# Reading a Nanobody Interface on S-Adenosylmethionine Decarboxylase

The surface covered here is a mixed one: helices offering methionine, glutamine and charged side chains lie beside a strand, with loops between them. It belongs to S-adenosylmethionine decarboxylase from *Streptosporangium sandarakinum*, or possibly to one domain of it. This enzyme family supplies a building block for polyamine synthesis. The binder is a nanobody, a single antibody domain. Every structure and every verdict on binding below was computed; none was measured.

Target sequence: MPDGVVTPLHPSGLSRTGSRHVLAALHGVAETVVNDAAVLSDALQEALRHAGAPVIENAQQELPPGVAVLAWSASSHAIVHTWPSCRLVRADIVTCGPADAEQVLQMLMSRLQPQWTEQVLVSWPLGAIASPPAPDRRRHYQNHTSQLPASPLDSFRSPS

Starting binder sequence: QVQLVESGGGLVQAGGSLRLSCAASGRTSDIKVAGWFRQAPGKERDIVAAIFTRDGNTYYADSVKGRFTISRDNAKNTVYLQMNSLKPEDTAVYYCNAIYQVGDGNYYPNSWGQGTQVTVSS

Folding the sequences together gives this model.
Amino acid sequence: MPDGVVTPLHPSGLSRTGSRHVLAALHGVAETVVNDAAVLSDALQEALRHAGAPVIENAQQELPPGVAVLAWSASSHAIVHTWPSCRLVRADIVTCGPADAEQVLQMLMSRLQPQWTEQVLVSWPLGAIASPPAPDRRRHYQNHTSQLPASPLDSFRSPS
Amino acid sequence: QVQLVESGGGLVQAGGSLRLSCAASGRTSDIKVAGWFRQAPGKERDIVAAIFTRDGNTYYADSVKGRFTISRDNAKNTVYLQMNSLKPEDTAVYYCNAIYQVGDGNYYPNSWGQGTQVTVSS
């Protein structure tokens, strides 16, 4: 293991370099909403702002069978795709730093009013898994003091 | 399940105040978001305010900021909407909503109350 373990994890599993990914499926969203890029874009931007990710840039596109909208901040971003025939909204949310990806999803659920929502959460660094939410429970912290993840640039590190 | 019962609606003159209450029962410890929505005649149901249990943050629609306040009493499992400086445009059926978590955290259904009428006369 290289001498390059640089950042101890916080007890909550969050660090300044940590990030969270929420992959969500919002089911049973009203057909008028799943077809309305402006409503979806407004909801997404507000969700990012509410969760501590001020929006720098956004985009929207009619992409049959539905729409796509995206927005990002300096360290966070999210994209939404819709499938109107299934009344489905899919959201991919990534946050770093103070922004809270679960808060983005919760605000989206509140604004878009699905009948139910499914999610998967992935946190970096790996092994820093939040406790399943019971309200306000402390995050479960599985410490694996692995090395820095490799860059997507295929940089090699001896050893891992 | 979570069940929601609203109260506090009624008729009020413009400039007046009302407080709505939403009593929650059932699996109330699983609630992640509670909020108020309203539906005026001929319009879609729109968000008014929400409160998030994760961090206590609140959200308000622009049309009500500074006039309405959402709050929560955890001991009574009740969410309130204090509505001040009411305008005729606030006339609507007001609905309480809760989003709650089931199982290990991967599934989030909604519950709605039956609604309470608020009428603001000019």

Both chains are numbered sequentially as shown.

In the starting model, the binder's second loop (CDR2) met the helices. Phe52 lay among target His50, Gln103, Gln106 and Met107, while Tyr59 rested on Glu46, Met107 and Arg111. Binder Arg54 formed salt bridges with target Asp100 and Glu102, though target Arg20, of like charge, was close by. The third loop (CDR3) placed Ile99 on Met109 and ran along the strand, where the backbones of Asn106 and Tyr108 hydrogen-bonded with those of target Gln119 and Thr117. Each variant below was built on the incumbent, the best design up to that point.

## 1. Gln101Val

The first swap exchanged a polar CDR3 residue for a smaller, greasy one. Gln101 had no lasting contact with the target.

The variant was predicted to be tolerated, neither better nor worse, and the starting design remained the incumbent.

Val101 made no lasting contact either. The modelled pose shifted: binder Asp55 gained a hydrogen bond to target Gln103, while Asn97 lost its own to Gln113. These exchanges may roughly have cancelled out.

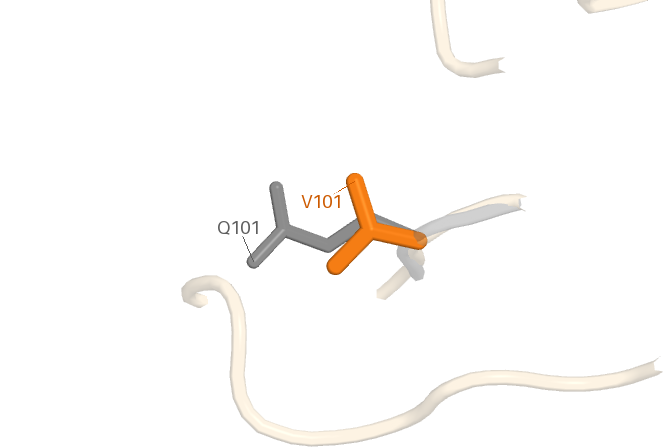
Gln101Val, with the old side chain in gray and the new one in orange; the target would be blue, but no target residue is close enough to be drawn. Only one of the repeated predictions is pictured each time, with dashes for its possible hydrogen bonds; the text counts only contacts that most of the models share.

## 2. Gly103Ser

This swap added a small hydroxyl-bearing side chain to CDR3. Gly103 had no steady contact with the target.

Gly103Ser was predicted to be advantageous, by a plain margin, and became the incumbent.

Ser103 did not touch the target steadily, and although the pose moved, no contact was clearly gained. The contacts leave this improvement unexplained.

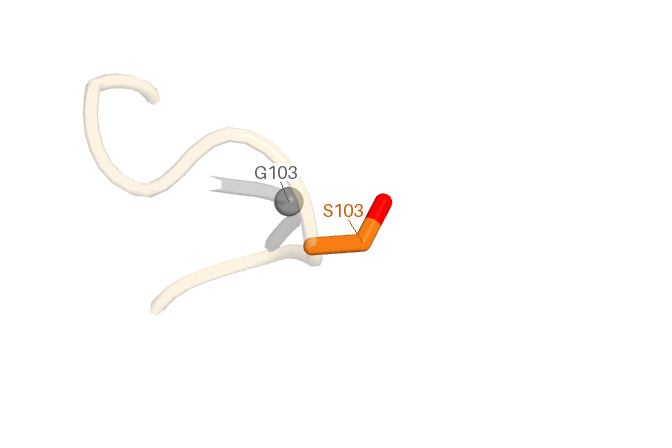
Gly103Ser, with the old binder laid onto the new pose and no target residue close enough to be drawn.

## 3. Tyr107Arg

Here an aromatic CDR3 side chain gave way to a long, positively charged one. Tyr107 had lain against target Trp116.

The swap was predicted to be tolerated, with no real change in rank. The incumbent, carrying Ser103, was kept.

Despite a shift in pose, Arg107 still lay against Trp116. Arginine is long enough to cover an aromatic neighbor, which may be why losing the tyrosine ring cost little.

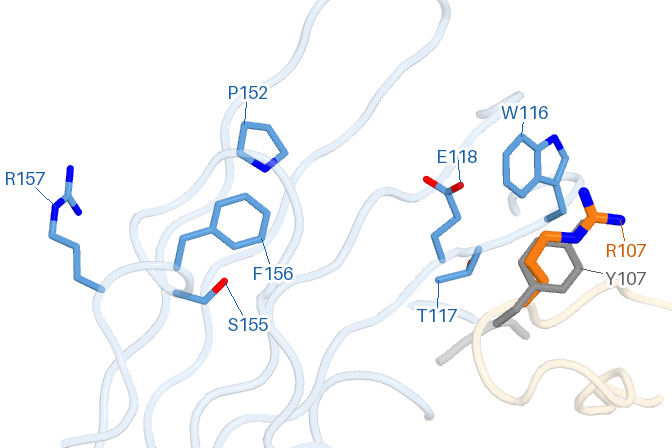
Tyr107Arg near target Trp116, Thr117 and Glu118.

## 4. Asn106Leu

This variant replaced a polar CDR3 residue with a greasy one of similar size. Asn106 paired backbone to backbone with target Gln119, lay against that residue, and used its side chain to hydrogen-bond to the backbone of Gln147.

It was predicted to be damaging, and the incumbent stood.

Leu106 only grazed Thr117, Glu118, Gln119 and Arg139, and the pairing with Gln119 was gone. Elsewhere, binder Arg54 lost its close packing on Asp100 and Glu102. Leucine's side chain cannot hydrogen-bond, a likely part of the cost.

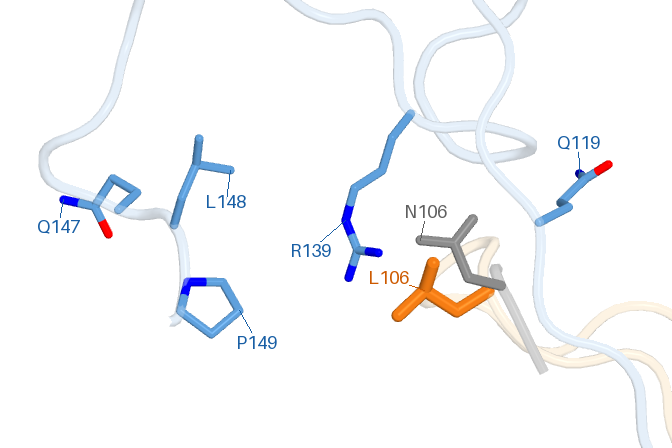
Asn106Leu beside target Gln119, Arg139 and Gln147.

## 5. Asp55Asn

In CDR2, an acidic side chain was exchanged for its neutral amide counterpart. Asp55 had made only slight contact with target Gln103.

The swap was predicted to be advantageous, again plainly so. Asn55 joined Ser103 in the incumbent.

The new residue made the same light contact. With acidic Asp100 and Glu102 on this part of the target, removing a negative charge may have eased repulsion.

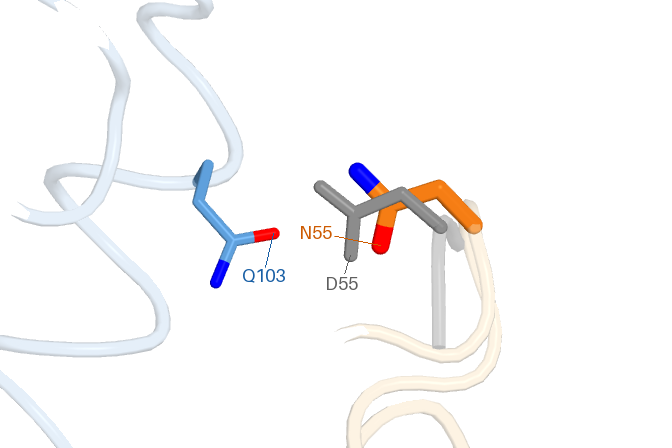
Asp55Asn near target Gln103.

## 6. Gly105Tyr

This swap put a large aromatic side chain where CDR3 had none. The backbone of Gly105 had hydrogen-bonded to target Gln119.

Gly105Tyr was predicted to be damaging and was not carried forward.

Tyr105 found no steady contact, and the hydrogen bond to Gln119 disappeared as the pose shifted. Neighboring Asn106 gained packing on Gln119, but binder Glu44 lost a hydrogen bond to target Thr32. The added bulk probably disturbed the loop's fit without finding a surface of its own.

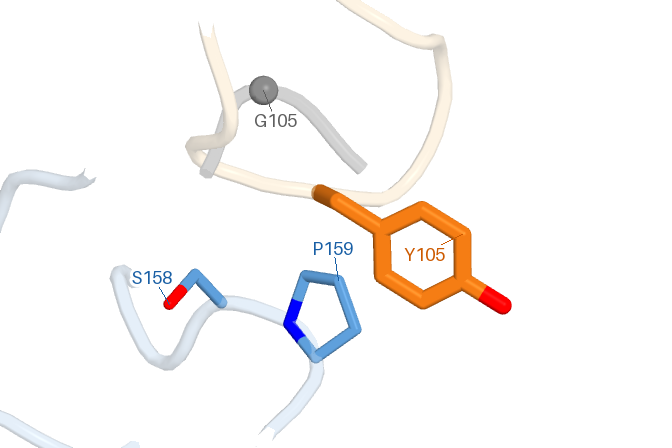
Gly105Tyr, with the old binder laid onto the new pose, near target Ser158 and Pro159.

## 7. Asn110Tyr

At the far end of CDR3, a compact polar residue became a large aromatic one. The side chain of Asn110 had hydrogen-bonded to the backbone of target Pro114.

This variant, too, was predicted to be damaging, leaving the incumbent in place.

Tyr110 spread across Met109, Pro114, Gln115 and Trp116, but the original hydrogen bond was lost. Wider contact apparently did not repay that loss.

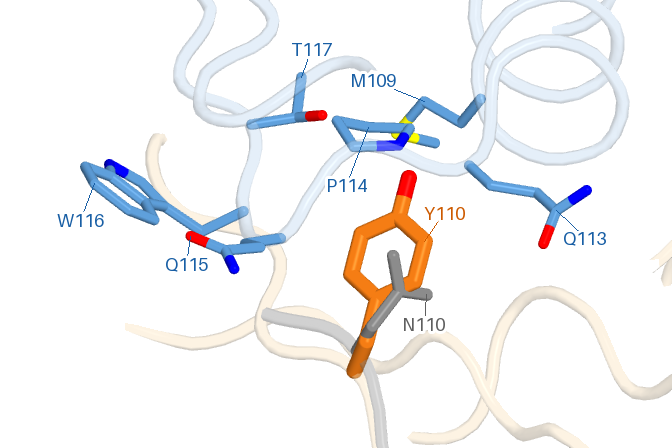
Asn110Tyr among target Met109, Pro114, Gln115 and Trp116.

## 8. Phe52Trp

One aromatic residue replaced another in CDR2, the newcomer being larger. Phe52 sat against target His50, Gln103, Gln106 and Met107.

The swap was predicted to be severely damaging, and the incumbent was retained.

The model no longer gave a reliable placement for the binder, so no new contacts can be read. Tryptophan's extra size may have been too much for a space that phenylalanine filled.

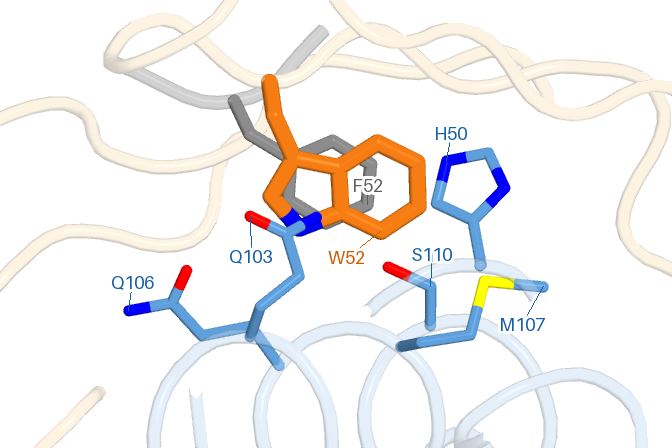
Phe52Trp near target His50, Gln103, Gln106 and Met107.

## 9. Tyr108Trp

The same kind of enlargement was made in CDR3. Tyr108 packed against target Met109, Thr117 and Gln119, paired through its backbone with Thr117, and hydrogen-bonded to Gln119.

Here the change was predicted to be tolerated, with rank essentially level. The incumbent was unchanged.

Trp108 kept the packing and the backbone pairing but not the hydrogen bond to Gln119. Two others also went: Gly105 to Gln119, and Glu44 to target Thr32. The preserved aromatic packing may have offset these losses.

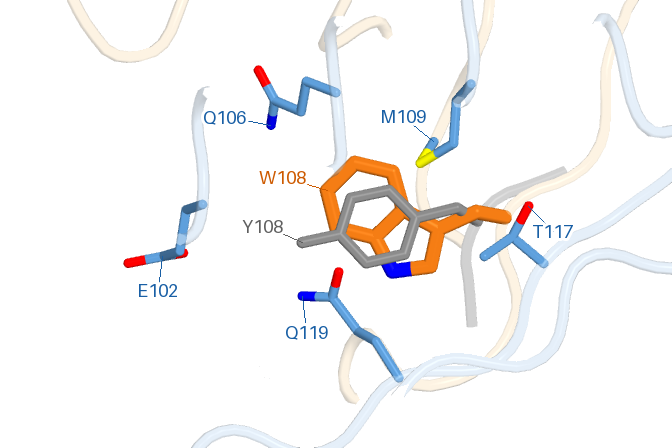
Tyr108Trp beside target Met109, Thr117 and Gln119.

## 10. Arg54Asn

This swap replaced a long, positively charged CDR2 side chain with a short, neutral one. Arg54 held salt bridges to target Asp100 and Glu102 and also lay against Gln106.

It was predicted to be damaging, so Arg54 stayed in the incumbent.

Asn54 merely brushed Asp100 and Gln103. It carries no charge with which to answer the two acids, the simplest explanation for the decline.

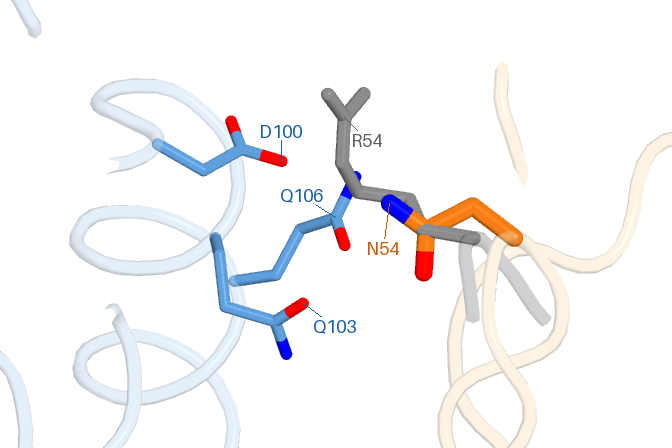
Arg54Asn, with the old binder laid onto the new pose, near target Asp100, Gln103 and Gln106.

## 11. Ile99Glu

In CDR3, a greasy side chain was exchanged for an acidic one. Ile99 had packed on target Met109.

The variant was predicted to be severely damaging and was set aside.

No dependable binding pose emerged, so the fate of Glu99 is unknown. Putting a charge against the nonpolar side chain of Met109 was probably unfavorable.

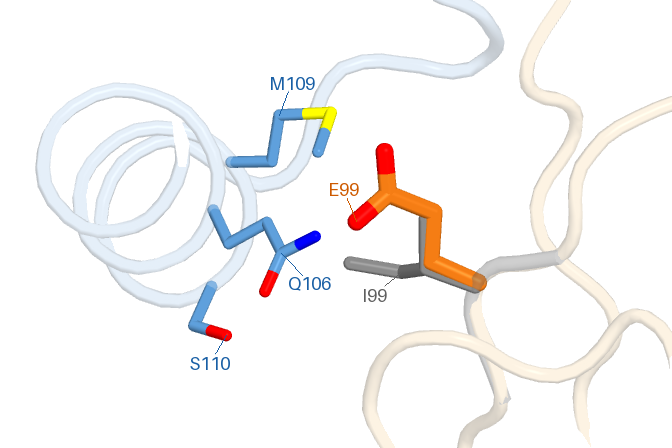
Ile99Glu, with the variant laid onto the earlier design's pose, near target Gln106, Met109 and Ser110.

## 12. Tyr59Asn

This CDR2 swap removed an aromatic ring and left a short amide. Tyr59 had rested on target Glu46, Met107 and Arg111.

Its effect was predicted to be heavily damaging, and the incumbent held.

Again the model lost a trustworthy placement. Asparagine is too small to cover the surface under the tyrosine ring, which plausibly left a gap there.

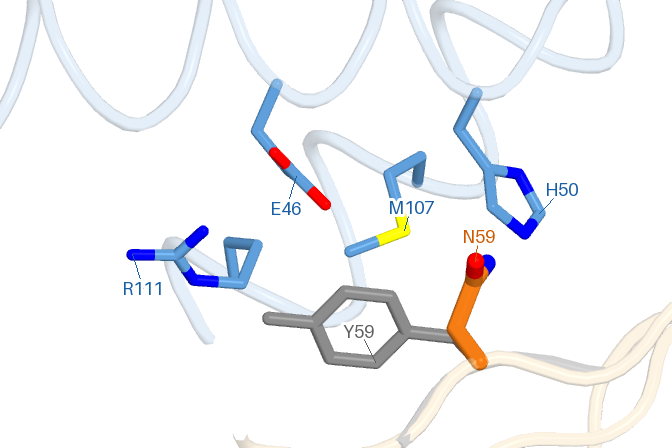
Tyr59Asn, with the variant laid onto the earlier design's pose, near target Glu46, His50, Met107 and Arg111.

## 13. Tyr107Asn

Position 107 was revisited, this time with a short polar side chain. In the incumbent's current pose, Tyr107 only skimmed target Thr117.

The swap was predicted to be damaging, and Tyr107 was kept.

Asn107 lightly touched Trp116, Thr117 and Glu118, while the backbone hydrogen bond from Gly105 to Gln119 was lost. Since the longer arginine had been tolerated here, reach may matter more than aromaticity.

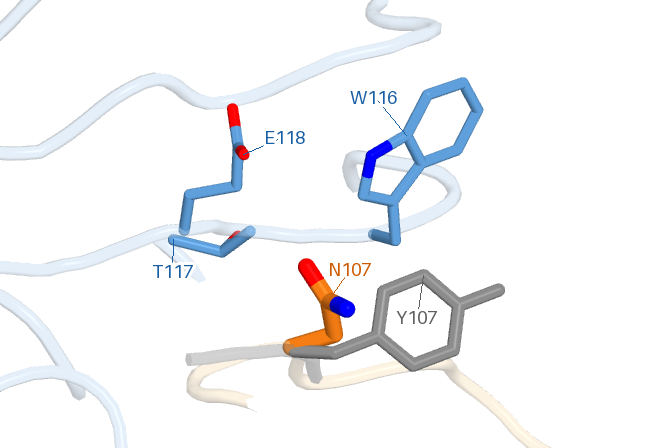
Tyr107Asn, with the old binder laid onto the new pose, near target Trp116, Thr117 and Glu118.

## 14. Asn97Ile

At the start of CDR3, a polar residue became a greasy, branched one. Asn97 had hydrogen-bonded to target Gln113 in the starting model but had no steady contact in the incumbent.

Asn97Ile was predicted to be severely damaging. The incumbent was again unchanged.

No reliable pose was found. Because Asn97 was not steadily touching the target beforehand, direct contacts do not account for so large a drop.

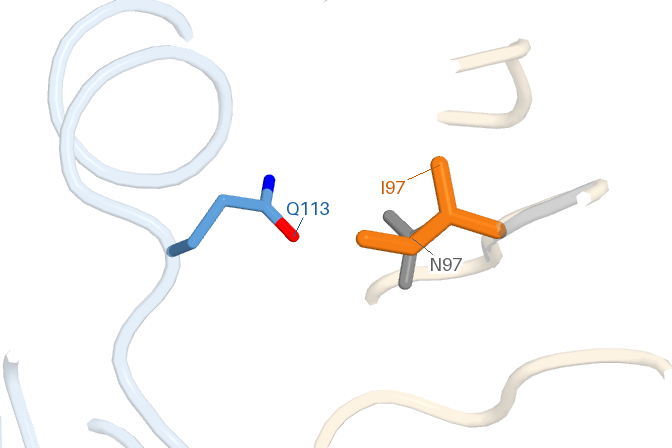
Asn97Ile, with the variant laid onto the earlier design's pose, near target Gln113.

## 15. Pro109Glu

This swap replaced a rigid, nonpolar CDR3 residue with a flexible, acidic one. Pro109 had lightly touched target Gln115 and Trp116.

It was predicted to be advantageous, by a plain margin, and Glu109 entered the incumbent.

Glu109 touched the same two residues just as lightly. With a shift in pose, neighboring Tyr108 gained a hydrogen bond to target Gln106, while Glu44 lost its bond to Thr32 and Ile47 its packing on Arg111. The new bond may have helped, but the contacts do not settle the matter.

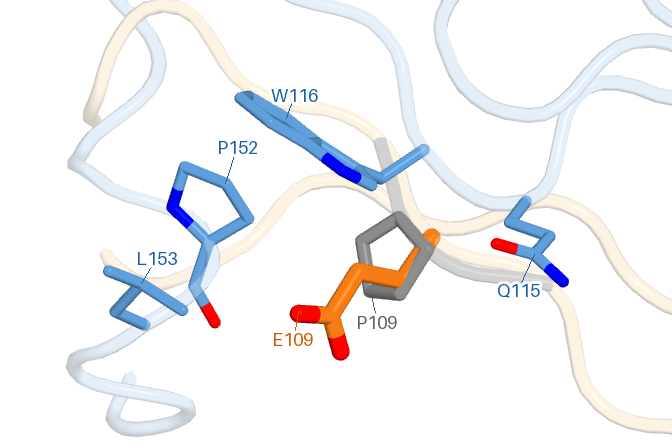
Pro109Glu, with the old binder laid onto the new pose, near target Gln115 and Trp116.

## The resulting design

The best design combined Gly103Ser, Asp55Asn and Pro109Glu. It was predicted to be far more advantageous than the starting binder, with a confident modelled interface.

Final binder sequence: QVQLVESGGGLVQAGGSLRLSCAASGRTSDIKVAGWFRQAPGKERDIVAAIFTRNGNTYYADSVKGRFTISRDNAKNTVYLQMNSLKPEDTAVYYCNAIYQVSDGNYYENSWGQGTQVTVSS

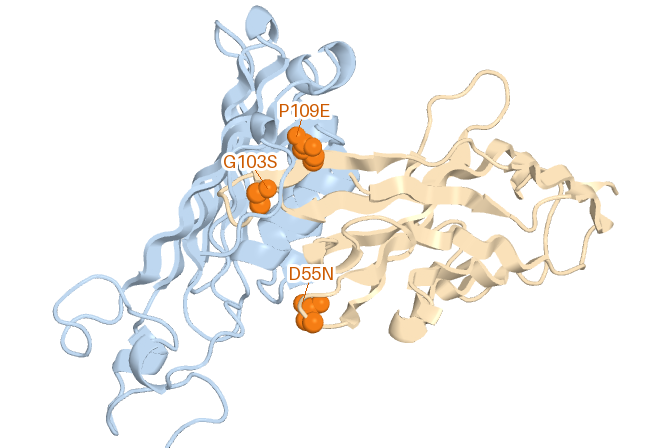
The whole final complex, with the target in pale blue, the binder in pale orange, and the side chains that differ from the start as orange spheres.

## What this surface asks of a binder

The predictions favor a firm nonpolar and aromatic core. Phe52 suits the patch formed by target His50, Gln103, Gln106 and Met107, where tryptophan was not accepted. Tyr59 should keep its broad ring over Glu46 and Met107, and position 99 should remain greasy against Met109, free of acidic charge. Position 108 wants an aromatic residue; tyrosine and tryptophan both served.

Around that core, polarity needs to be placed precisely. A positive charge at position 54 answers target Asp100 and Glu102, and neutral Asn55 was preferred to an acid beside it. Along the strand, Asn106 and Gly105 are best left alone, as is Asn110, whose small side chain reaches the backbone of Pro114. Position 107 accepted tyrosine or arginine but not short asparagine.

Asn97 also deserves caution, though its sensitivity remains unexplained. Ser103 and Glu109 were favored despite little or no direct contact, so they are useful findings here rather than general rules. Val33, Phe37, Ile47 and Trp112 also touch the target in the final model, but they were never varied, and their importance remains open.